Designing a minibinder against ribonuclease VapC

The target is the bacterial ribonuclease VapC: MSVLLDTNVILYAILEDGTEKARIAEDLLLNRECHISVQTLNEALHTLRRKSHLSLDEIGELLSDIRSLCVVHDLTEAVWKRGWAIVERYGLQTYDSMIVACAIENDLEKVLSEDMHNGLRVFDMTVIHNPFVREPG

The starting binder has 90 residues: MTAAEHHGEYLRRGIRRLSAELQARLEAGLLDPELIDRYLAQFFDEFKVSAAESAAANGYIVDAAQARQNERDTRSALRVLRKFLLRRLQ

Folding the sequences together gives this model.
Amino acid sequence: MSVLLDTNVILYAILEDGTEKARIAEDLLLNRECHISVQTLNEALHTLRRKSHLSLDEIGELLSDIRSLCVVHDLTEAVWKRGWAIVERYGLQTYDSMIVACAIENDLEKVLSEDMHNGLRVFDMTVIHNPFVREPG
Amino acid sequence: MTAAEHHGEYLRRGIRRLSAELQARLEAGLLDPELIDRYLAQFFDEFKVSAAESAAANGYIVDAAQARQNERDTRSALRVLRKFLLRRLQ
Repeated sequence: MSVLLDTNVILYAILEDGTEKARIAEDLLLNRECHISVQTLNEALHTLRRKSHLSLDEIGELLSDIRSLCVVHDLTEAVWKRGWAIVERYGLQTYDSMIVACAIENDLEKVLSEDMHNGLRVFDMTVIHNPFVREPG
Repeated sequence: MTAAEHHGEYLRRGIRRLSAELQARLEAGLLDPELIDRYLAQFFDEFKVSAAESAAANGYIVDAAQARQNERDTRSALRVLRKFLLRRLQ
């Protein structure tokens, strides 16, 4: 099943060692058909440059790991228009709305995110799910 | 679809199959770090050949720069898989 990953899921896989969230994120990358927006790469780059002491070469290697395991989608005008509609209808943060729009415009029925509204159905076209929350039962 | 996209898709499918196989061996107690490195090296060598054959069969021209990028992508994916497997052994 294809899933779209947001930035925090990616960051758990590449920055954190030995945590359960890192294990879950790595398992997703290796065992699911994972998709990301190029915006997710931009956000990860920004975060890594701002909050780490990694060199650009080290950051490049980490982002190459992600790019090798994910289908990367462009930010098109169609995605932007969809994201605007999501901002208007659901009030999500701007960048979150663009990530969800990317999923919708690429027929991805699930967005994996820690920080977005877990369980929210967006236009009945995709569902936001927190992969780090234990499933009941 | 471009030659790069074709390689990416082919690589991701191969990595998923390899990951599933090696996780099963790990759960059965049949892996150690030396075996992990041997299986990943074997995958790299075999995949390089099969990916080139897949690209040719699908009509993609892979120049030297693209071939180098394809190799880097394969190494990157295997690096993540190696880290994942080693963490599970600990």

The site on VapC is mostly helical. It combines hydrophobic residues (Leu29, Leu30, Leu69) with many acidic ones (Asp17, Glu26, Asp27, Glu33, Glu61, Asp65), and the binder meets it with its first and third helices. Every structure here is predicted, and every binding outcome is computed from those structures rather than measured. Each trial makes one change to the reference, meaning the best design so far.

We begin in the binder's first helix. After Arg12→Gln, the binder is predicted to bind more loosely. Arginine lies against target Leu69, Cys70 and Val71, whereas glutamine touches target Glu33 and hydrogen-bonds to the backbone of Cys34 and Leu69. The new bonds apparently do not make up for the long side chain's packing.

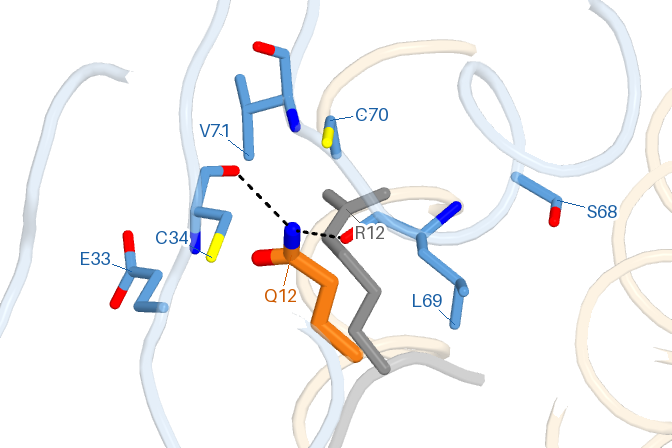
Arg12→Gln, with the old side chain gray, the new one orange, and target residues including Glu33, Leu69 and Val71 blue. In every panel, a dashed line is a polar contact in that particular model; some don't hold up in repeat predictions, and the text doesn't count them.

The binder is next modified through Ser19→Ala, and its predicted affinity holds about steady. A hydrogen bond from the first helix to target Asn31 gives way to nonpolar contact with Leu30, plausibly an even trade. The reference keeps serine.

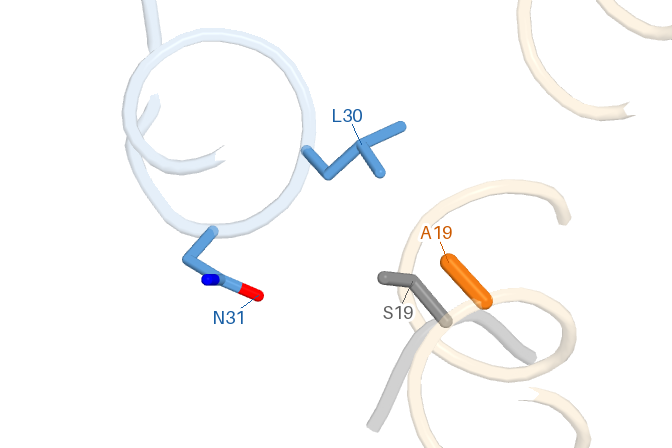
Ser19→Ala beside target Leu30 and Asn31.

Next is Arg79→Leu, in the third helix. Predicted affinity worsens. Arginine forms salt bridges with target Glu61 and Asp65, while leucine finds no lasting contact. This acidic patch seems to reward a long, positively charged side chain.

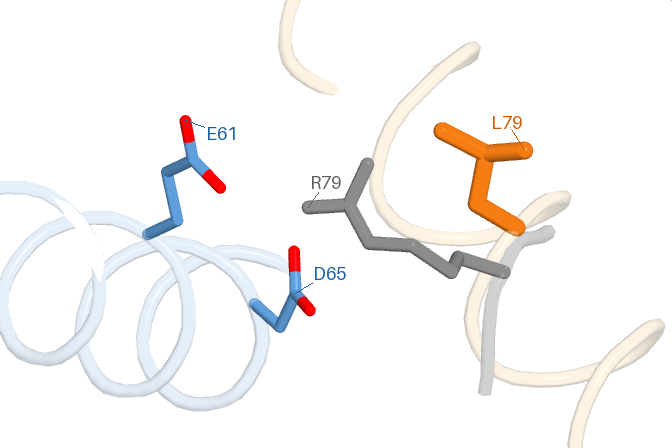
Arg79→Leu beside target Glu61 and Asp65.

After Arg16→Asp, in the first helix, the binder is predicted to bind far more loosely. Arginine rests against target Asn31 and Arg32. With aspartate, the binder cannot be placed reliably on the target, so there are no new contacts to interpret.

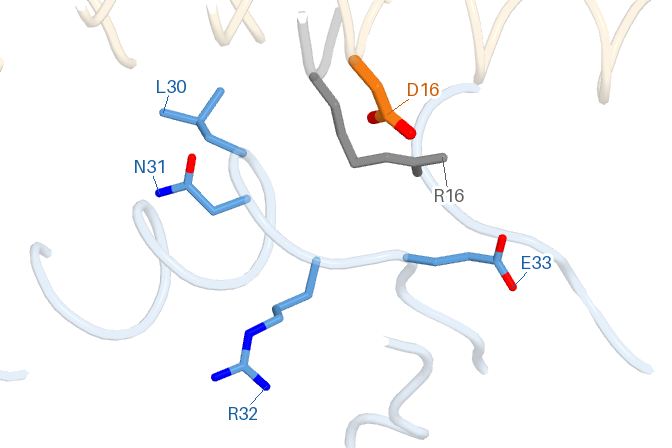
Arg16→Asp near target Asn31, Arg32 and Glu33.

With Arg87→Lys in the third helix, expected affinity stays about level. Lysine keeps arginine's salt bridges to target Asp17 and Glu26 and adds hydrogen bonds to the target backbone at Ala13 and Glu16. The two cations appear interchangeable here, and the change is not carried forward.

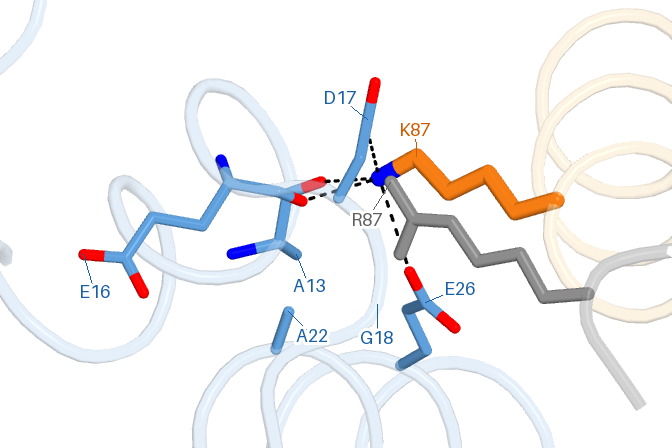
Arg87→Lys among target Ala13, Glu16, Asp17 and Glu26.

Now take Ser76→Asp, also in the third helix. Modelled affinity declines. Serine sits against target Asp65. Aspartate hydrogen-bonds to target Ser64 but brings its negative charge close to Asp65, and that repulsion probably outweighs the new bond.

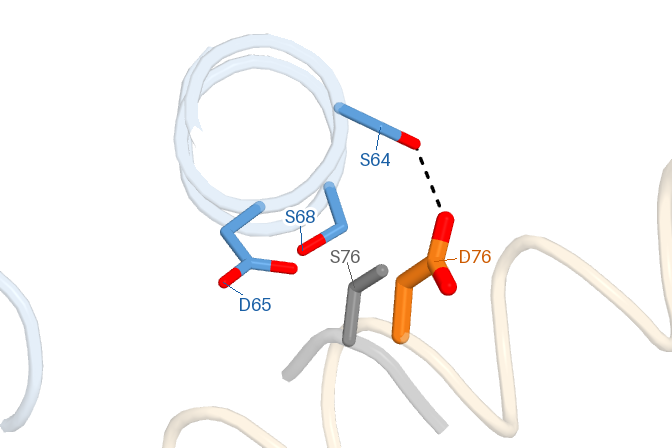
Ser76→Asp beside target Ser64, Asp65 and Ser68.

After Arg16→Ser, the binder is expected to bind more loosely. Where arginine lies along target Asn31 and Arg32, serine only grazes Leu30 and Asn31. It seems too short to fill the same role.

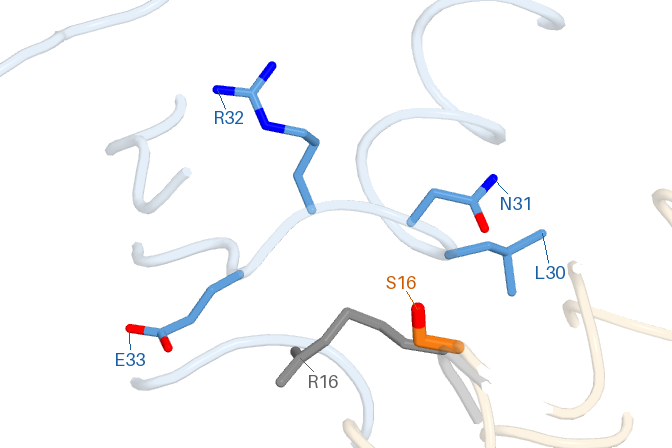
Arg16→Ser near target Leu30, Asn31 and Arg32.

The third helix is modified through Ala77→Ile, and predicted affinity falls. Alanine's backbone hydrogen bond with target Ser68 is replaced by packing against Ser68 and Leu69, and binder Arg16 loses touch with target Arg32. The branched side chain may hold the helix away from a surface that alanine lets it approach closely.

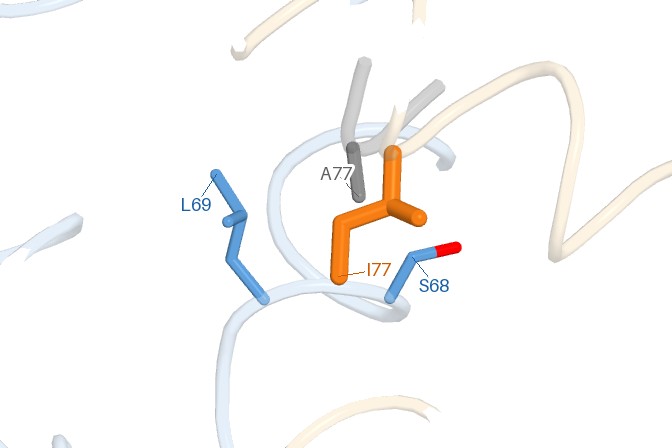
Ala77→Ile beside target Ser68 and Leu69.

The next change is Leu11→Ser, in the first helix. Computed affinity worsens. Leucine only brushes target Ser68 and serine makes no consistent contact, so the interface explains little. Leucine may instead support the binder's own fold, since it favors helices more than serine does.

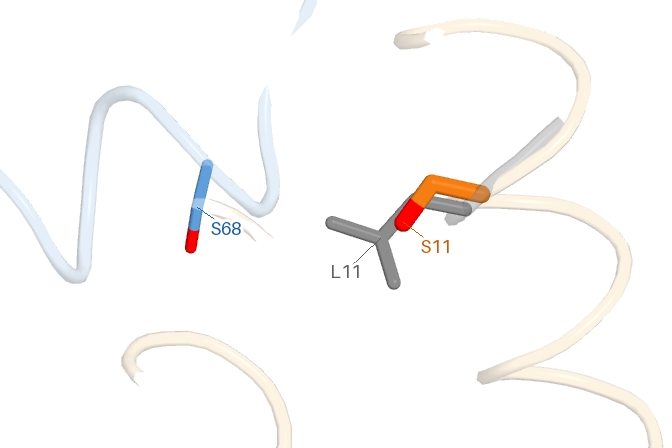
Leu11→Ser near target Ser68.

After Val80→Lys, in the third helix, the binder is predicted to bind less tightly. Valine touches target Asp65 and Leu69. Lysine keeps these contacts, forms salt bridges with target Glu16 and Glu26, and hydrogen-bonds to the Ala13 backbone. Meanwhile, binder Ala77 loses its bond to target Ser68, and binder Arg87 its bridge to target Asp17. These losses, and the cost of stripping water from a charge beside a leucine, may exceed the gains.

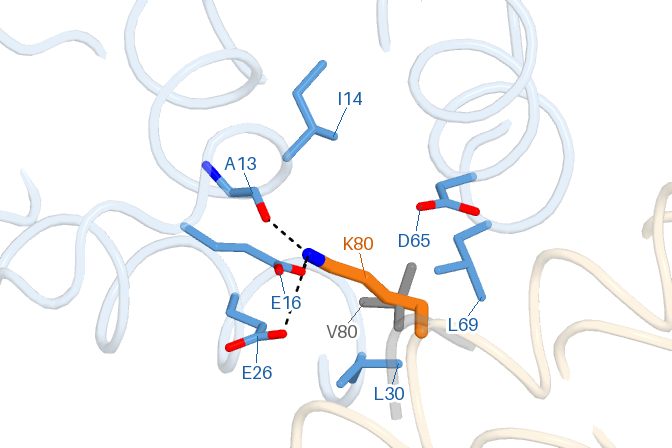
Val80→Lys among target Ala13, Glu16, Glu26, Asp65 and Leu69.

When the binder is modified through Arg87→Met, its predicted affinity rises. Methionine stays against target Asp17 but gives up the salt bridges to Asp17 and Glu26. Binder Lys83, one helical turn away, now pairs with Asp17 and touches Glu26. Perhaps a neutral residue at 87 frees Lys83 to engage these acids without a competing cation. This design replaces the starting binder as the reference.

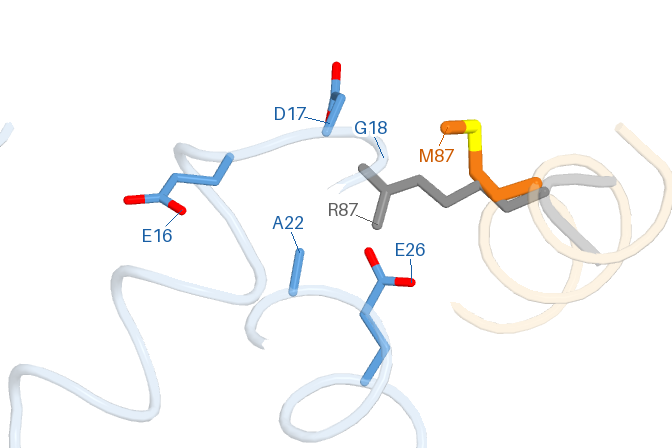
Arg87→Met near target Asp17 and Glu26.

Consider Arg16→Lys. Expected affinity drops. Lysine keeps the positive charge and the contact with target Asn31, but loses the one with Arg32. Charge alone thus seems insufficient, and arginine's broad, flat guanidinium group may be what fits this surface.

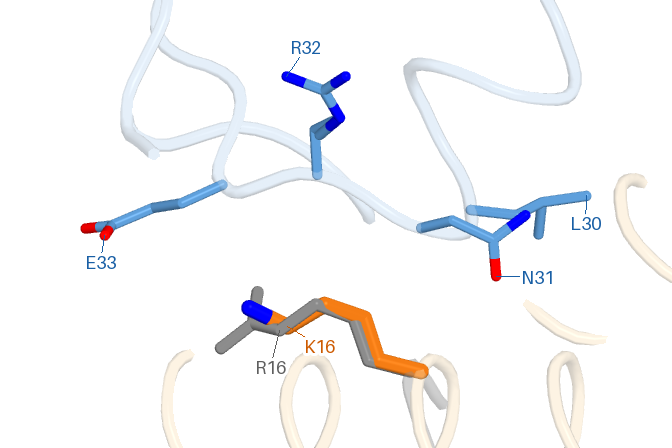
Arg16→Lys near target Asn31 and Arg32.

After Phe84→Arg, in the third helix, the binder is expected to bind much as before. In the current reference, the ring lies on target Glu26, Asp27 and Leu30. Arginine still touches Glu26 and Leu30 and forms a salt bridge with Asp27, but it also presses close to the positive target Arg23. Attraction and repulsion may roughly cancel, and phenylalanine stays.

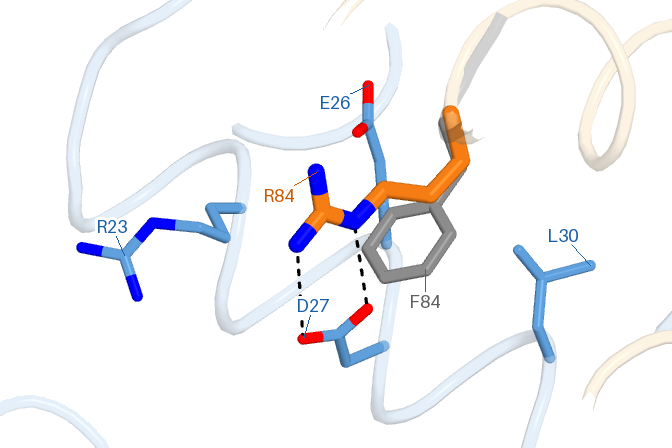
Phe84→Arg among target Arg23, Glu26, Asp27 and Leu30.

With Val80→Phe, modelled affinity rises. Valine in this reference touches target Leu30, Asp65 and Leu69. Phenylalanine keeps these and extends to Glu26 and Leu29, while binder Arg79 gains a hydrogen bond to the backbone of target Glu61. A large nonpolar ring probably covers the leucine patch better than valine, without the charge that lysine brings. Phe80 joins Met87 in the reference.

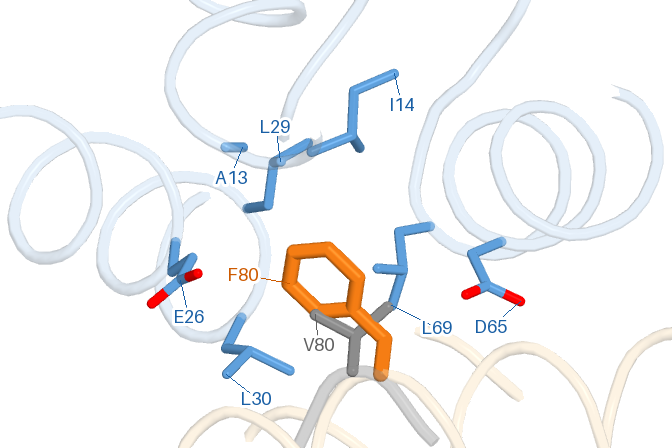
Val80→Phe among target Glu26, Leu29, Leu30, Asp65 and Leu69.

Next comes Arg16→Glu. Predicted affinity worsens sharply. Glutamate touches target Asn31 but not Arg32, and binder Ser76 and Phe84 lose contact with target Asp65 and Asp27, respectively. Both acidic replacements fare worse than serine or lysine, suggesting that negative charge adds a penalty on this largely acidic site, despite the nearby target Arg32.

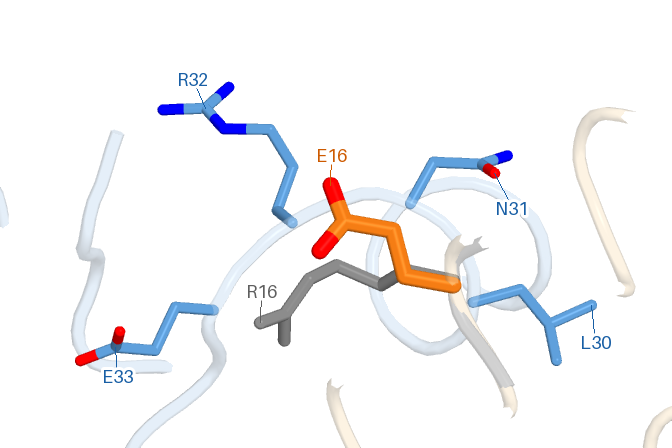
Arg16→Glu near target Asn31, Arg32 and Glu33.

After Ser76→His, the binder is predicted to bind tighter. Serine in this reference touches target Ser64 and Asp65. Histidine keeps that packing, reaches Glu61 and hydrogen-bonds to Asp65. Its ring offers more surface than serine and, unlike aspartate, can donate a hydrogen bond to an acid, which plausibly explains the gain. The change is kept.

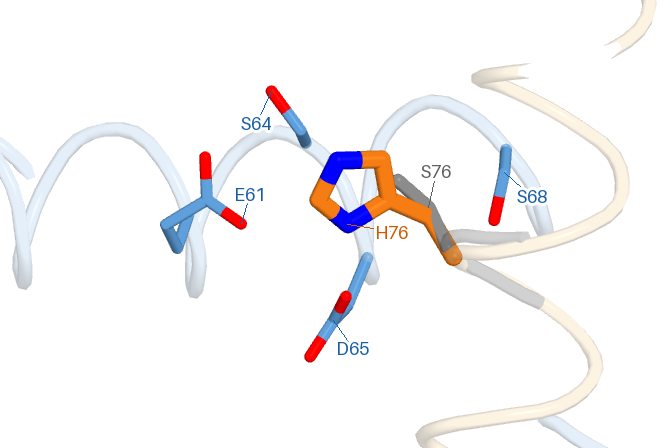
Ser76→His beside target Glu61, Ser64 and Asp65.

The best design overall combines Ser76→His, Val80→Phe and Arg87→Met. Its interface is modelled with confidence, and it is predicted to bind far better than the starting binder.

Its sequence is: MTAAEHHGEYLRRGIRRLSAELQARLEAGLLDPELIDRYLAQFFDEFKVSAAESAAANGYIVDAAQARQNERDTRHALRFLRKFLLMRLQ

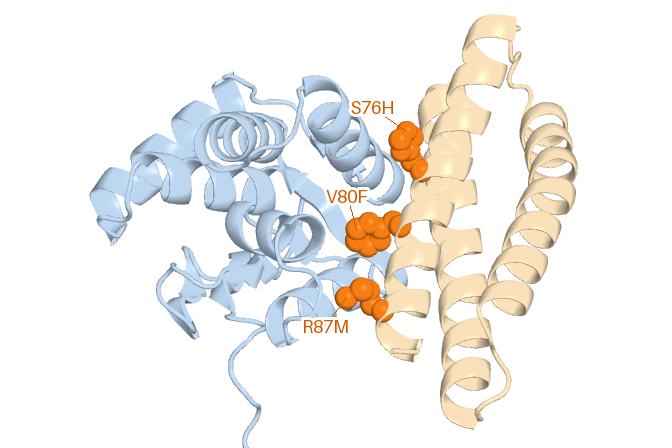
The final complex, with the target pale blue, the binder pale orange and the changed side chains as orange spheres.

The predictions favor a binder that covers the target's leucines with nonpolar side chains and meets its acids with cations or hydrogen-bond donors. On the third helix, that means a large hydrophobic residue at 80 over target Leu29, Leu30 and Leu69, with binder His76 and Arg79 facing target Glu61 and Asp65. Small alanine suits position 77, and methionine is preferred to either cation at 87, where binder Lys83 can pair with the nearby acids. On the first helix, the predictions favor arginine at 12 and especially at 16, along with leucine at 11. Positions 19 and 84 tolerate the replacements tried.

The same predictions argue against acids at binder positions 16 and 76, lysine at 80, branched bulk at 77 and loss of the arginine at 79. Added salt bridges or hydrogen bonds do not by themselves improve predicted binding, so each should be weighed against the contacts it displaces and the charges around it.